Client: My target is glutaredoxin from Pseudoteredinibacter: MSRMTKANILTLYQQSLCPYCIKTRKAIKRLDLKITMKDVGFSGKVRQELIKGGGKSQVPCLRIEGKNQATQWLYESADIIRYLESLKSASA

The starting minibinder is: SEIERIVKRLYKKNRKRIKRMIRALPGEDQEDVMDSVDDFADQVEEEVAEEMPDASEEEIDRVVAKIFEKFQREAHDYVKRKLGL

In silico complex, binder last:
């Protein structure tokens, strides 16, 4: 059971001008990660997805989808960045 | 305050770039908008550091955040006024 055979799908709910979102996007670029971006500032649909799934409208929020496990909704830019960094330290 | 003066000065200095980005916000290519915003954030961080050479990273981040609060407010007003959103 290698981590290389298991992939989580990552989606970042964010706003383009939000300073904490900018910090998180910078970390994603630094880590060379591919993460789907959804902007809550210009789409009521996206905002409702975040509220319904995560429980609050706060951004940034990382949606983490894994096989055979409940979807996780991770708030707080510091916690998100720490999680993303852990993905890189696990293995190339 | 000194920080407030720096925020106002740097916002005014960058006004043309800010207005250009605001006009692009309703555009179709959000990746290009995010790239432009991220590049601008890097530029502003450098400018704040130049204005505050003895400041910690945390202090610089707070001033950058204040500049972006003004940017967000102007962007919100533009989008509402111009596009009815």
């Amino acid at each position: 059971m290698s981590r290389m055979t298991k992939a989580n799908i990552l989606t970042l709910y964010q706003q383009s001008l939000c300073p904490y979102c900018i910090k998180t996007r910078k970390a994603i670029k630094r880590l060379d990660l591919k993460i789907t971006m959804k902007d809550v500032g210009f789409s009521g649909k996206v905002r409702q997805e975040l509220i319904k799934g995560g429980g609050k409208s706060q951004v940034p929020c990382l949606r983490i989808e894994g096989k055979n496990q409940a979807t996780q909704w991770l708030y707080e830019s510091a916690d998100i960045i720490r999680y993303l960094e852990s993905l890189k330290s696990a293995s190339a | 305050s000194e920080i407030e003066r720096i925020v106002k000065r740097l916002y005014k200095k960058n006004r043309k770039r800010i207005k250009r980005m605001i006009r692009a916000l309703p555009g179709e290519d959000q990746e290009d908008v995010m790239d432009s915003v991220d590049d601008f954030a890097d530029q502003v961080e450098e400018e704040v550091a130049e204005e505050m050479p003895d400041a910690s990273e945390e202090e610089i981040d707070r001033v950058v955040a204040k500049i972006f609060e003004k940017f967000q407010r102007e962007a919100h007003d533009y989008v509402k006024r111009k596009l009815g959103l």

How does it sit?

Consultant: The structures and binding changes here all come from computation, not measurement. Binder V37, A41, A65, F68 and Q72, on helices 2 and 3, cover a patch formed by target L17, C18, P19 and I22. The binder's acidic D35, D38, D42, E45 and D61 form salt bridges along the target's basic K23, R25, K26 and K29. Binder M34 lies against target R25 and M37, while binder L25 and V79 meet target F42.

Client: What does M34N do to that helix 2 contact with target R25 and M37?

Consultant: Predicted affinity is higher, and this mutant becomes the running best. Asparagine keeps target R25 and hydrogen-bonds to target S16, which binder V37 now reaches too. A short polar side chain seems to suit this loop.

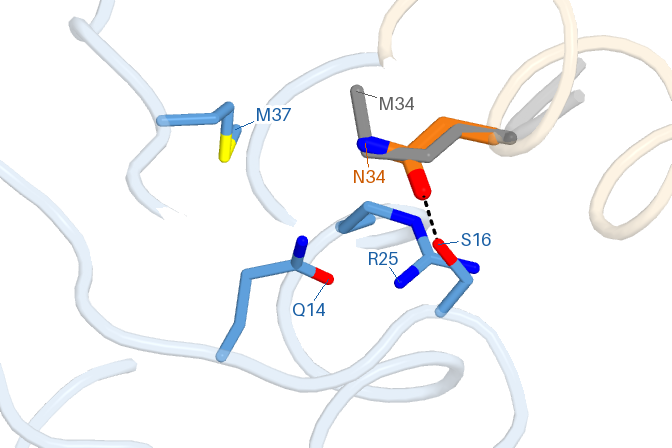
M34N beside target Q14, S16, R25 and M37, with the old side chain gray, the new one orange and target residues blue. Dashes in these pictures mark polar contacts in a single prediction; only those that persist from model to model count as bonds in the text.

Client: And L25F+A41V? On helix 1, L25 rests against target F42; on helix 2, A41 grazes target I22.

Consultant: The mutant ranks lower. F25 contacts target L17 instead, and V41 presses against target I22. Either enlargement may disturb the fit.

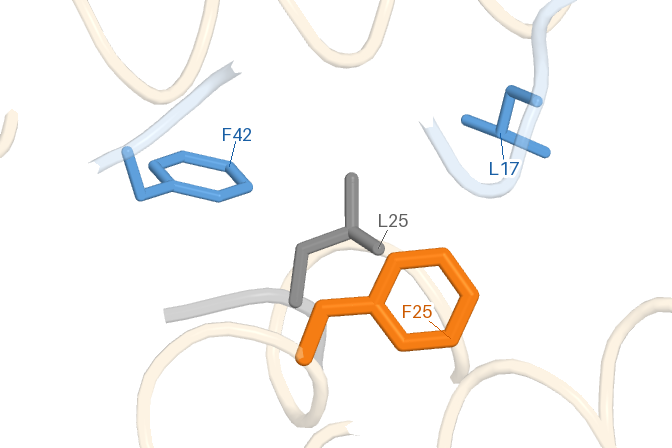
L25F with target L17 and F42.

Client: V37 touches target S16, L17 and I22, and binder D42 pairs with target K26. What about V37W+D42Q?

Consultant: The modelled interaction gets much weaker. Tryptophan retains only target L17, which binder F68 loses, and glutamine gives up the salt bridge. Crowding and lost charge could both contribute.

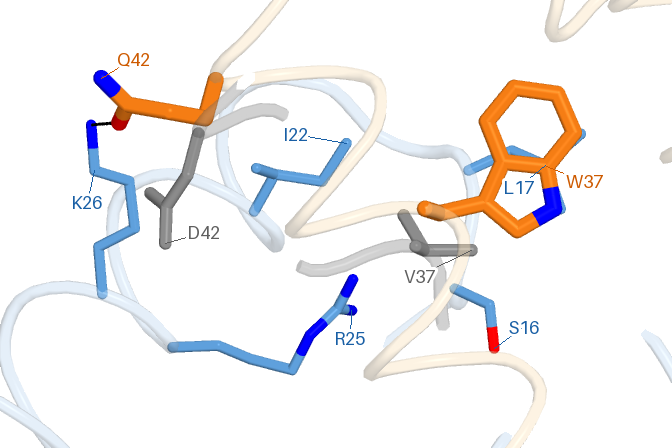
V37W+D42Q among target S16, L17, I22, R25 and K26.

Client: A75, on helix 3, only brushes target L17. How does A75E fare?

Consultant: It ranks about the same and is not kept. Binder E75 and Q72 hydrogen-bond to target Q15, but the new acid sits near target D39, and binder E45 loses its salt bridge. Gains and costs may cancel.

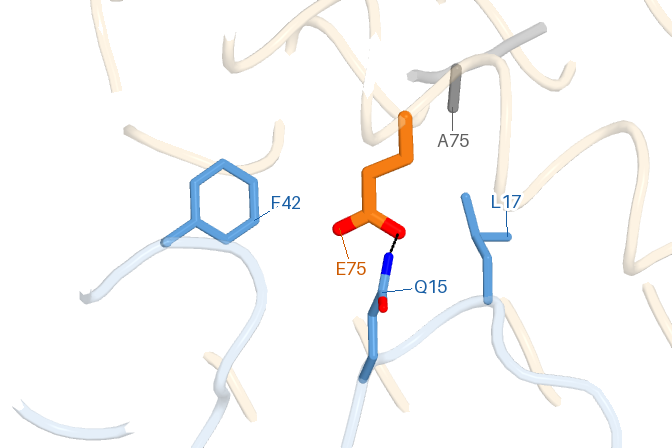
A75E with target Q15, L17 and F42.

Client: What about D35S+E45Y? In the running best, D35 just skims target K29, and E45 pairs with target K26.

Consultant: Predicted affinity hardly moves. Neither new residue holds a steady contact, while binder L85 picks up target F42. These two acids appear dispensable, though the running best retains them.

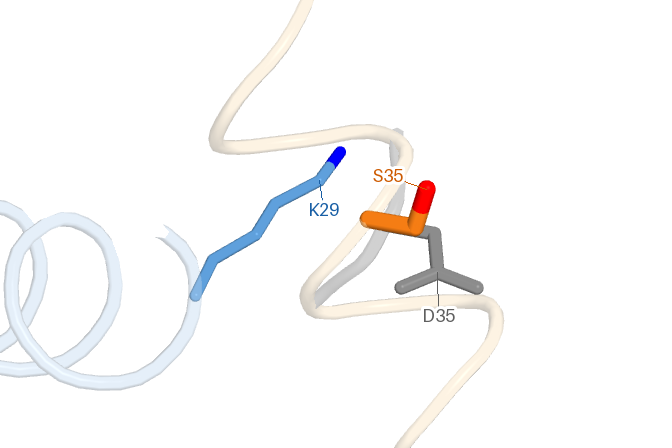
D35S beside target K29.

Client: And D35N alone, at that same light contact with target K29?

Consultant: The predicted effect is neutral. Asparagine hydrogen-bonds to the lysine, again suggesting that charge here is optional.

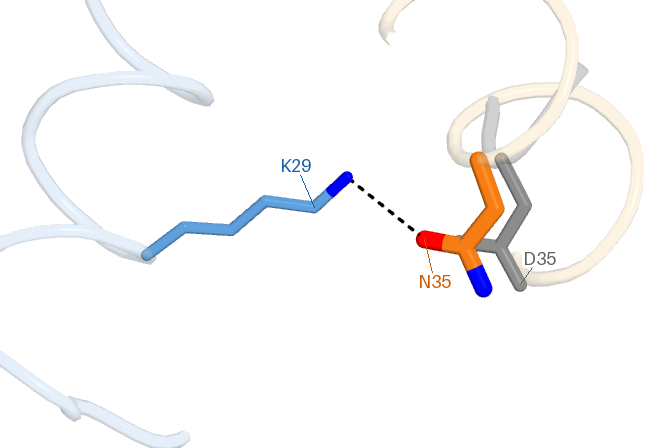
D35N beside target K29.

Client: F68, on helix 3, nestles against target L17, P19 and I22. What happens with F68W?

Consultant: It is a poorer predicted binder. Tryptophan reaches the same residues, but binder V37 loses target S16. The larger ring may nudge helix 2 out of place.

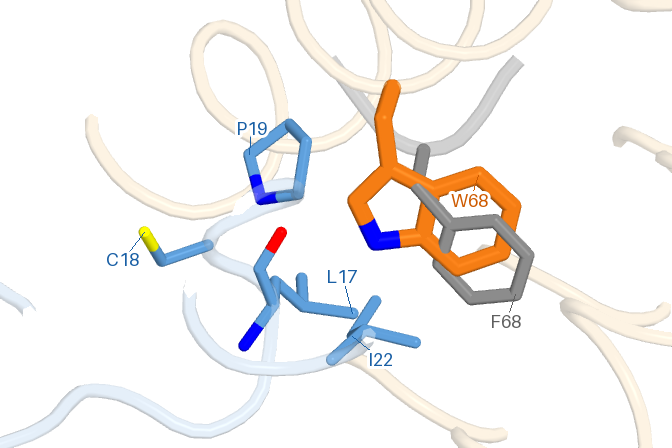
F68W against target L17, C18, P19 and I22.

Client: And F68P, in that same nonpolar patch?

Consultant: Predicted affinity is lower. Proline keeps only target P19; binder L25 gains target L17, while binder V37 loses target S16. Proline covers less surface and probably strains the helix.

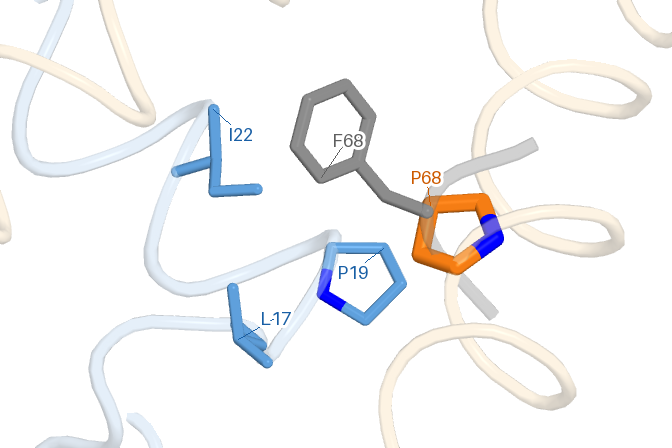
F68P with target L17, P19 and I22.

Client: D38 forms salt bridges with target R25 and K29, and binder V79 touches target F42. What does D38A+V79I do?

Consultant: The predicted effect is strongly negative. Isoleucine keeps target F42, but alanine loses the bridges, and binder V37 and F68 lose target S16 and L17, respectively. Removing the acid is the likelier cause, though the edits are not separated.

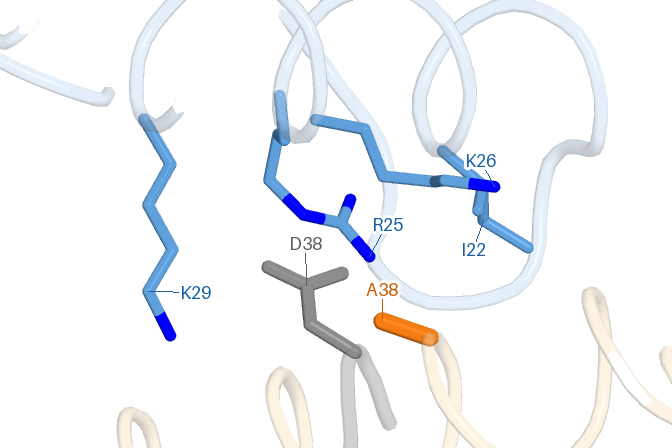
D38A with target I22, R25, K26 and K29.

Client: How about V37L+A65W? V37 meets target S16, L17 and I22, and A65 meets target P19.

Consultant: This mutant ranks far lower. Leucine loses target I22, tryptophan extends to target Y20, and binder E45 loses its salt bridge. Extra bulk at either position may unseat the helices.

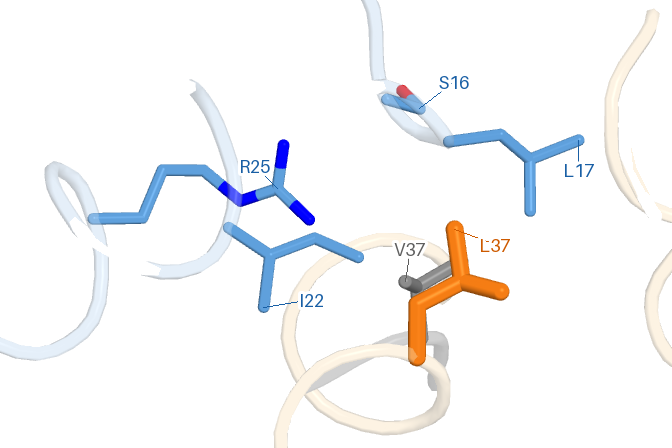
V37L among target S16, L17, I22 and R25.

Client: What if E45M replaces the acid paired with target K26?

Consultant: The modelled interaction is essentially unchanged. Methionine only grazes the lysine, which may be served well enough by binder D42.

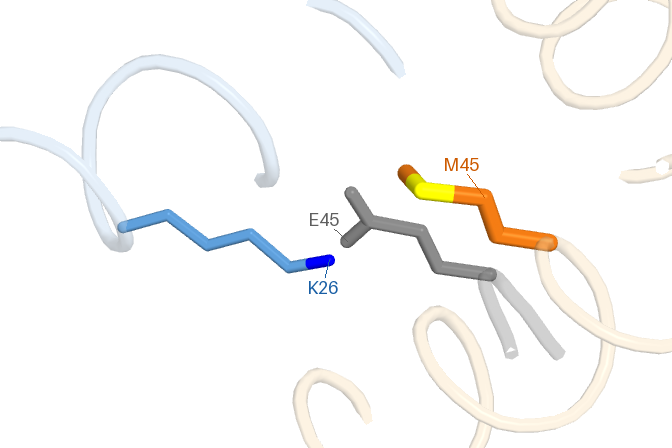
E45M beside target K26.

Client: And A41P+A75R? These alanines lightly touch target I22 and L17, respectively.

Consultant: Predicted affinity is much lower. Proline contacts target I22 and arginine lies against target L17 and F42, but binder V37 loses target S16 and binder E45 its salt bridge. Proline may distort helix 2, though arginine could share the blame.

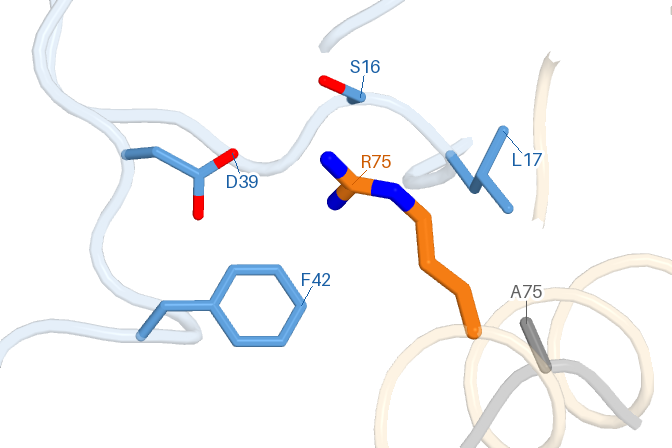
A75R with target S16, L17, D39 and F42.

Client: N14, on helix 1, has no lasting target contact, while Q72, on helix 3, touches target L17 and C18. What about N14H+Q72H?

Consultant: The modelled interaction gets stronger, and both edits join M34N in the running best. H72 keeps those contacts and adds target Q15, while binder L85 gains target F42. H14 makes no steady contact, so the H72 ring fitting the loop is the likelier explanation, but neither edit is isolated.

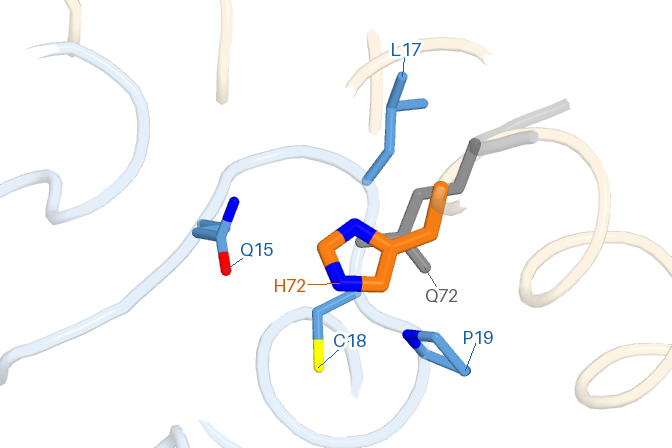
Q72H against target Q15, L17, C18 and P19.

Client: A75 still just brushes target L17. What does A75W do?

Consultant: The predicted effect is negative. Tryptophan spreads across target Q15, L17, G41 and F42, and binder Q30 hydrogen-bonds to target S16 and D39. These added contacts do not explain the decline.

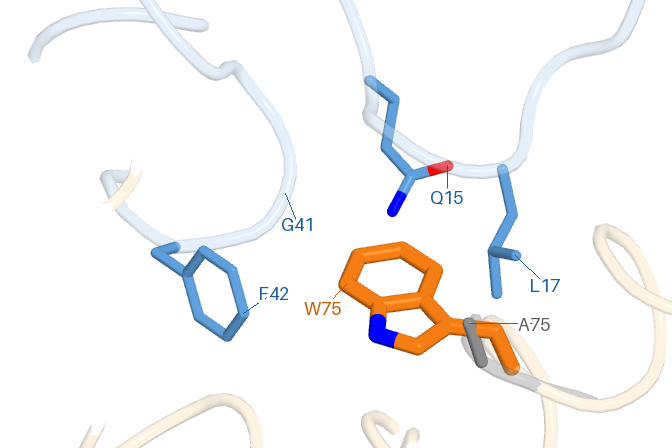
A75W with target Q15, L17, G41 and F42.

Client: L83, late in helix 3, skims target F42. How does L83F compare?

Consultant: It ranks about level and is not carried forward. The rings meet and binder Q30 hydrogen-bonds to target S16, perhaps offset by binder D38 losing its bridge to target K29.

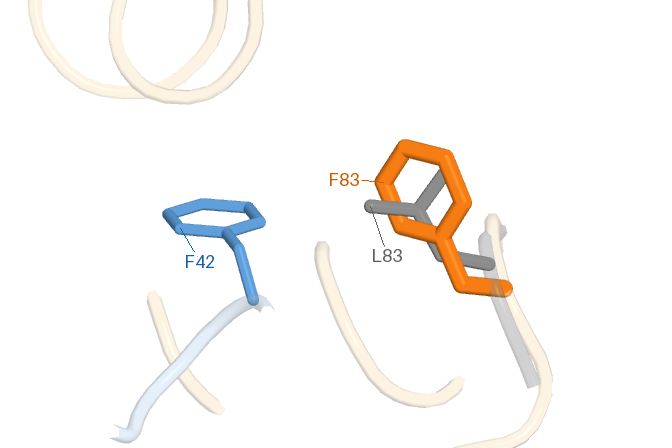
L83F beside target F42.

Client: And P26L+L85Q? Both loop residues touch target F42, and L85 has a backbone hydrogen bond with target R47.

Consultant: That gives a poorer predicted binder. L26 keeps target F42, but Q85 disengages, and binder L25 replaces V37 against target S16. Losing the terminal anchor may matter, as may losing proline's rigidity.

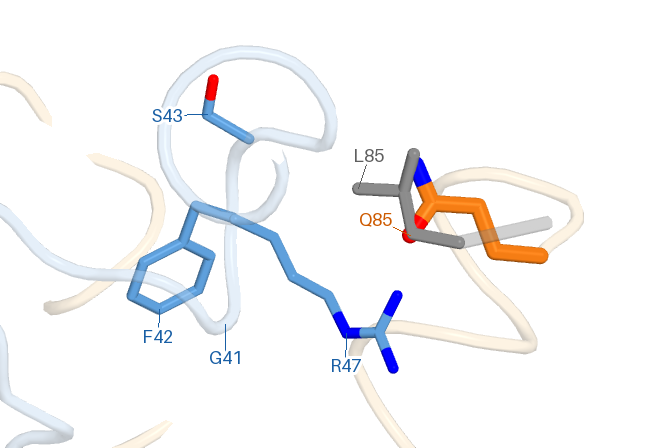
L85Q with target G41, F42, S43 and R47.

Client: V79 also leans on target F42. What about V79N?

Consultant: Predicted affinity stays about the same. Asparagine only grazes target G41 and F42, so close packing from this position seems unnecessary.

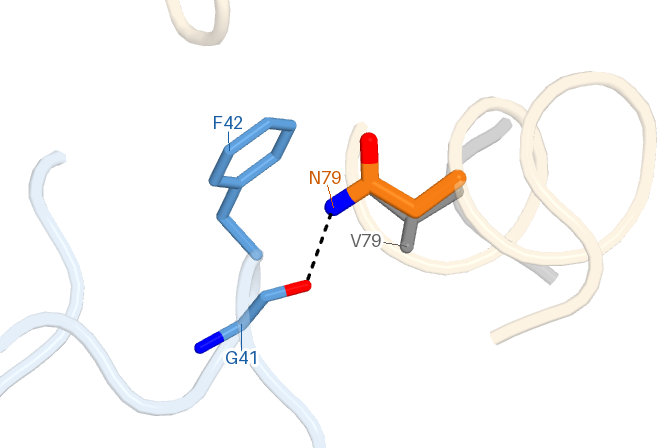
V79N near target G41 and F42.

Client: What does F68Y do to the ring facing target L17, P19 and I22?

Consultant: The modelled interaction gets far weaker. Tyrosine loses target P19. Binder F71 replaces binder I22 against target L17, binder P26 leaves target F42, and binder D38 loses its bridge to target K29. The hydroxyl probably fits poorly in this nonpolar patch, shifting the binder.

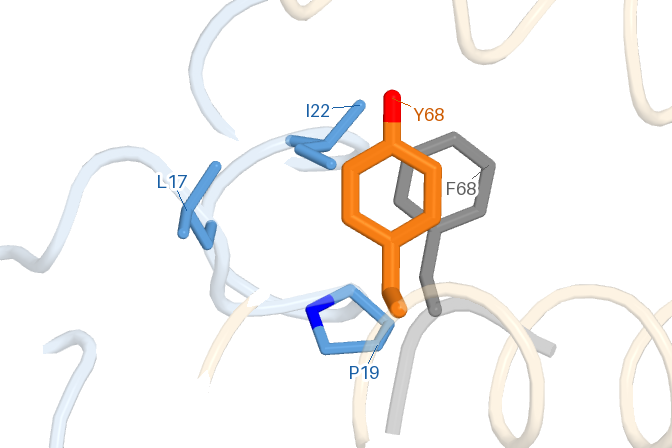
F68Y against target L17, P19 and I22.

Client: And N34M+D38E? N34 hydrogen-bonds to target S16 and touches target R25; D38 pairs with target R25 and K29.

Consultant: It ranks lower. Glutamate preserves the bridges and methionine regains target M37, but binder positions 34 and 37 both lose target S16. That reverses the earlier gain and plausibly explains the drop, though the longer acid may contribute.

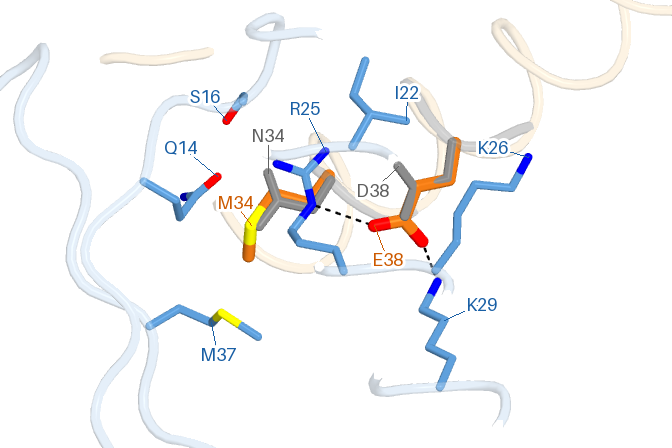
N34M+D38E among target Q14, S16, I22, R25, K26, K29 and M37.

Client: Which design is best overall?

Consultant: M34N+N14H+Q72H, a far better predicted binder than the start, with a confidently modelled interface: SEIERIVKRLYKKHRKRIKRMIRALPGEDQEDVNDSVDDFADQVEEEVAEEMPDASEEEIDRVVAKIFEKFHREAHDYVKRKLGL

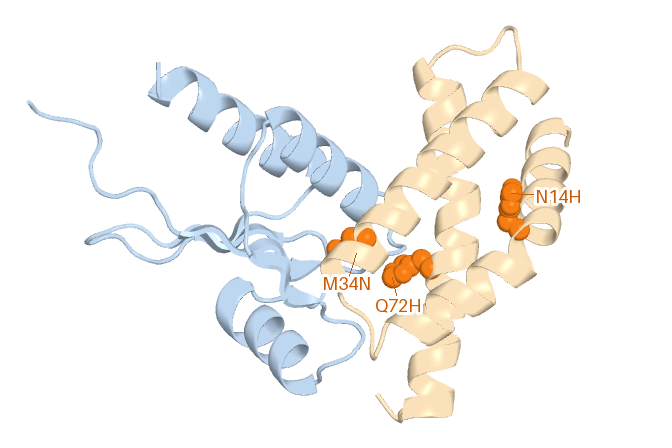
The final complex, with the target pale blue, the binder pale orange and side chains changed from the start as orange spheres.

Client: So what does this target want from a binder?

Consultant: The predictions favor a close fit around target L17, P19 and I22. That means phenylalanine at binder position 68, ahead of tryptophan, proline and especially tyrosine. Compact binder V37, A41 and A65 also look preferable, on evidence from paired edits. Beside target S16 and Q15, the favored binder residues are a hydrogen-bonding asparagine at 34 and probably histidine at 72.

The target's basic helix appears to want an acid at binder position 38, and possibly 42, while charge at 35 and 45 is optional. Around target F42, binder P26 and L85 seem worth keeping together, whereas positions 79 and 83 tolerate some change. The predictions argue against proline within the helices and tryptophan at 75, and against treating extra contacts as improvements in themselves.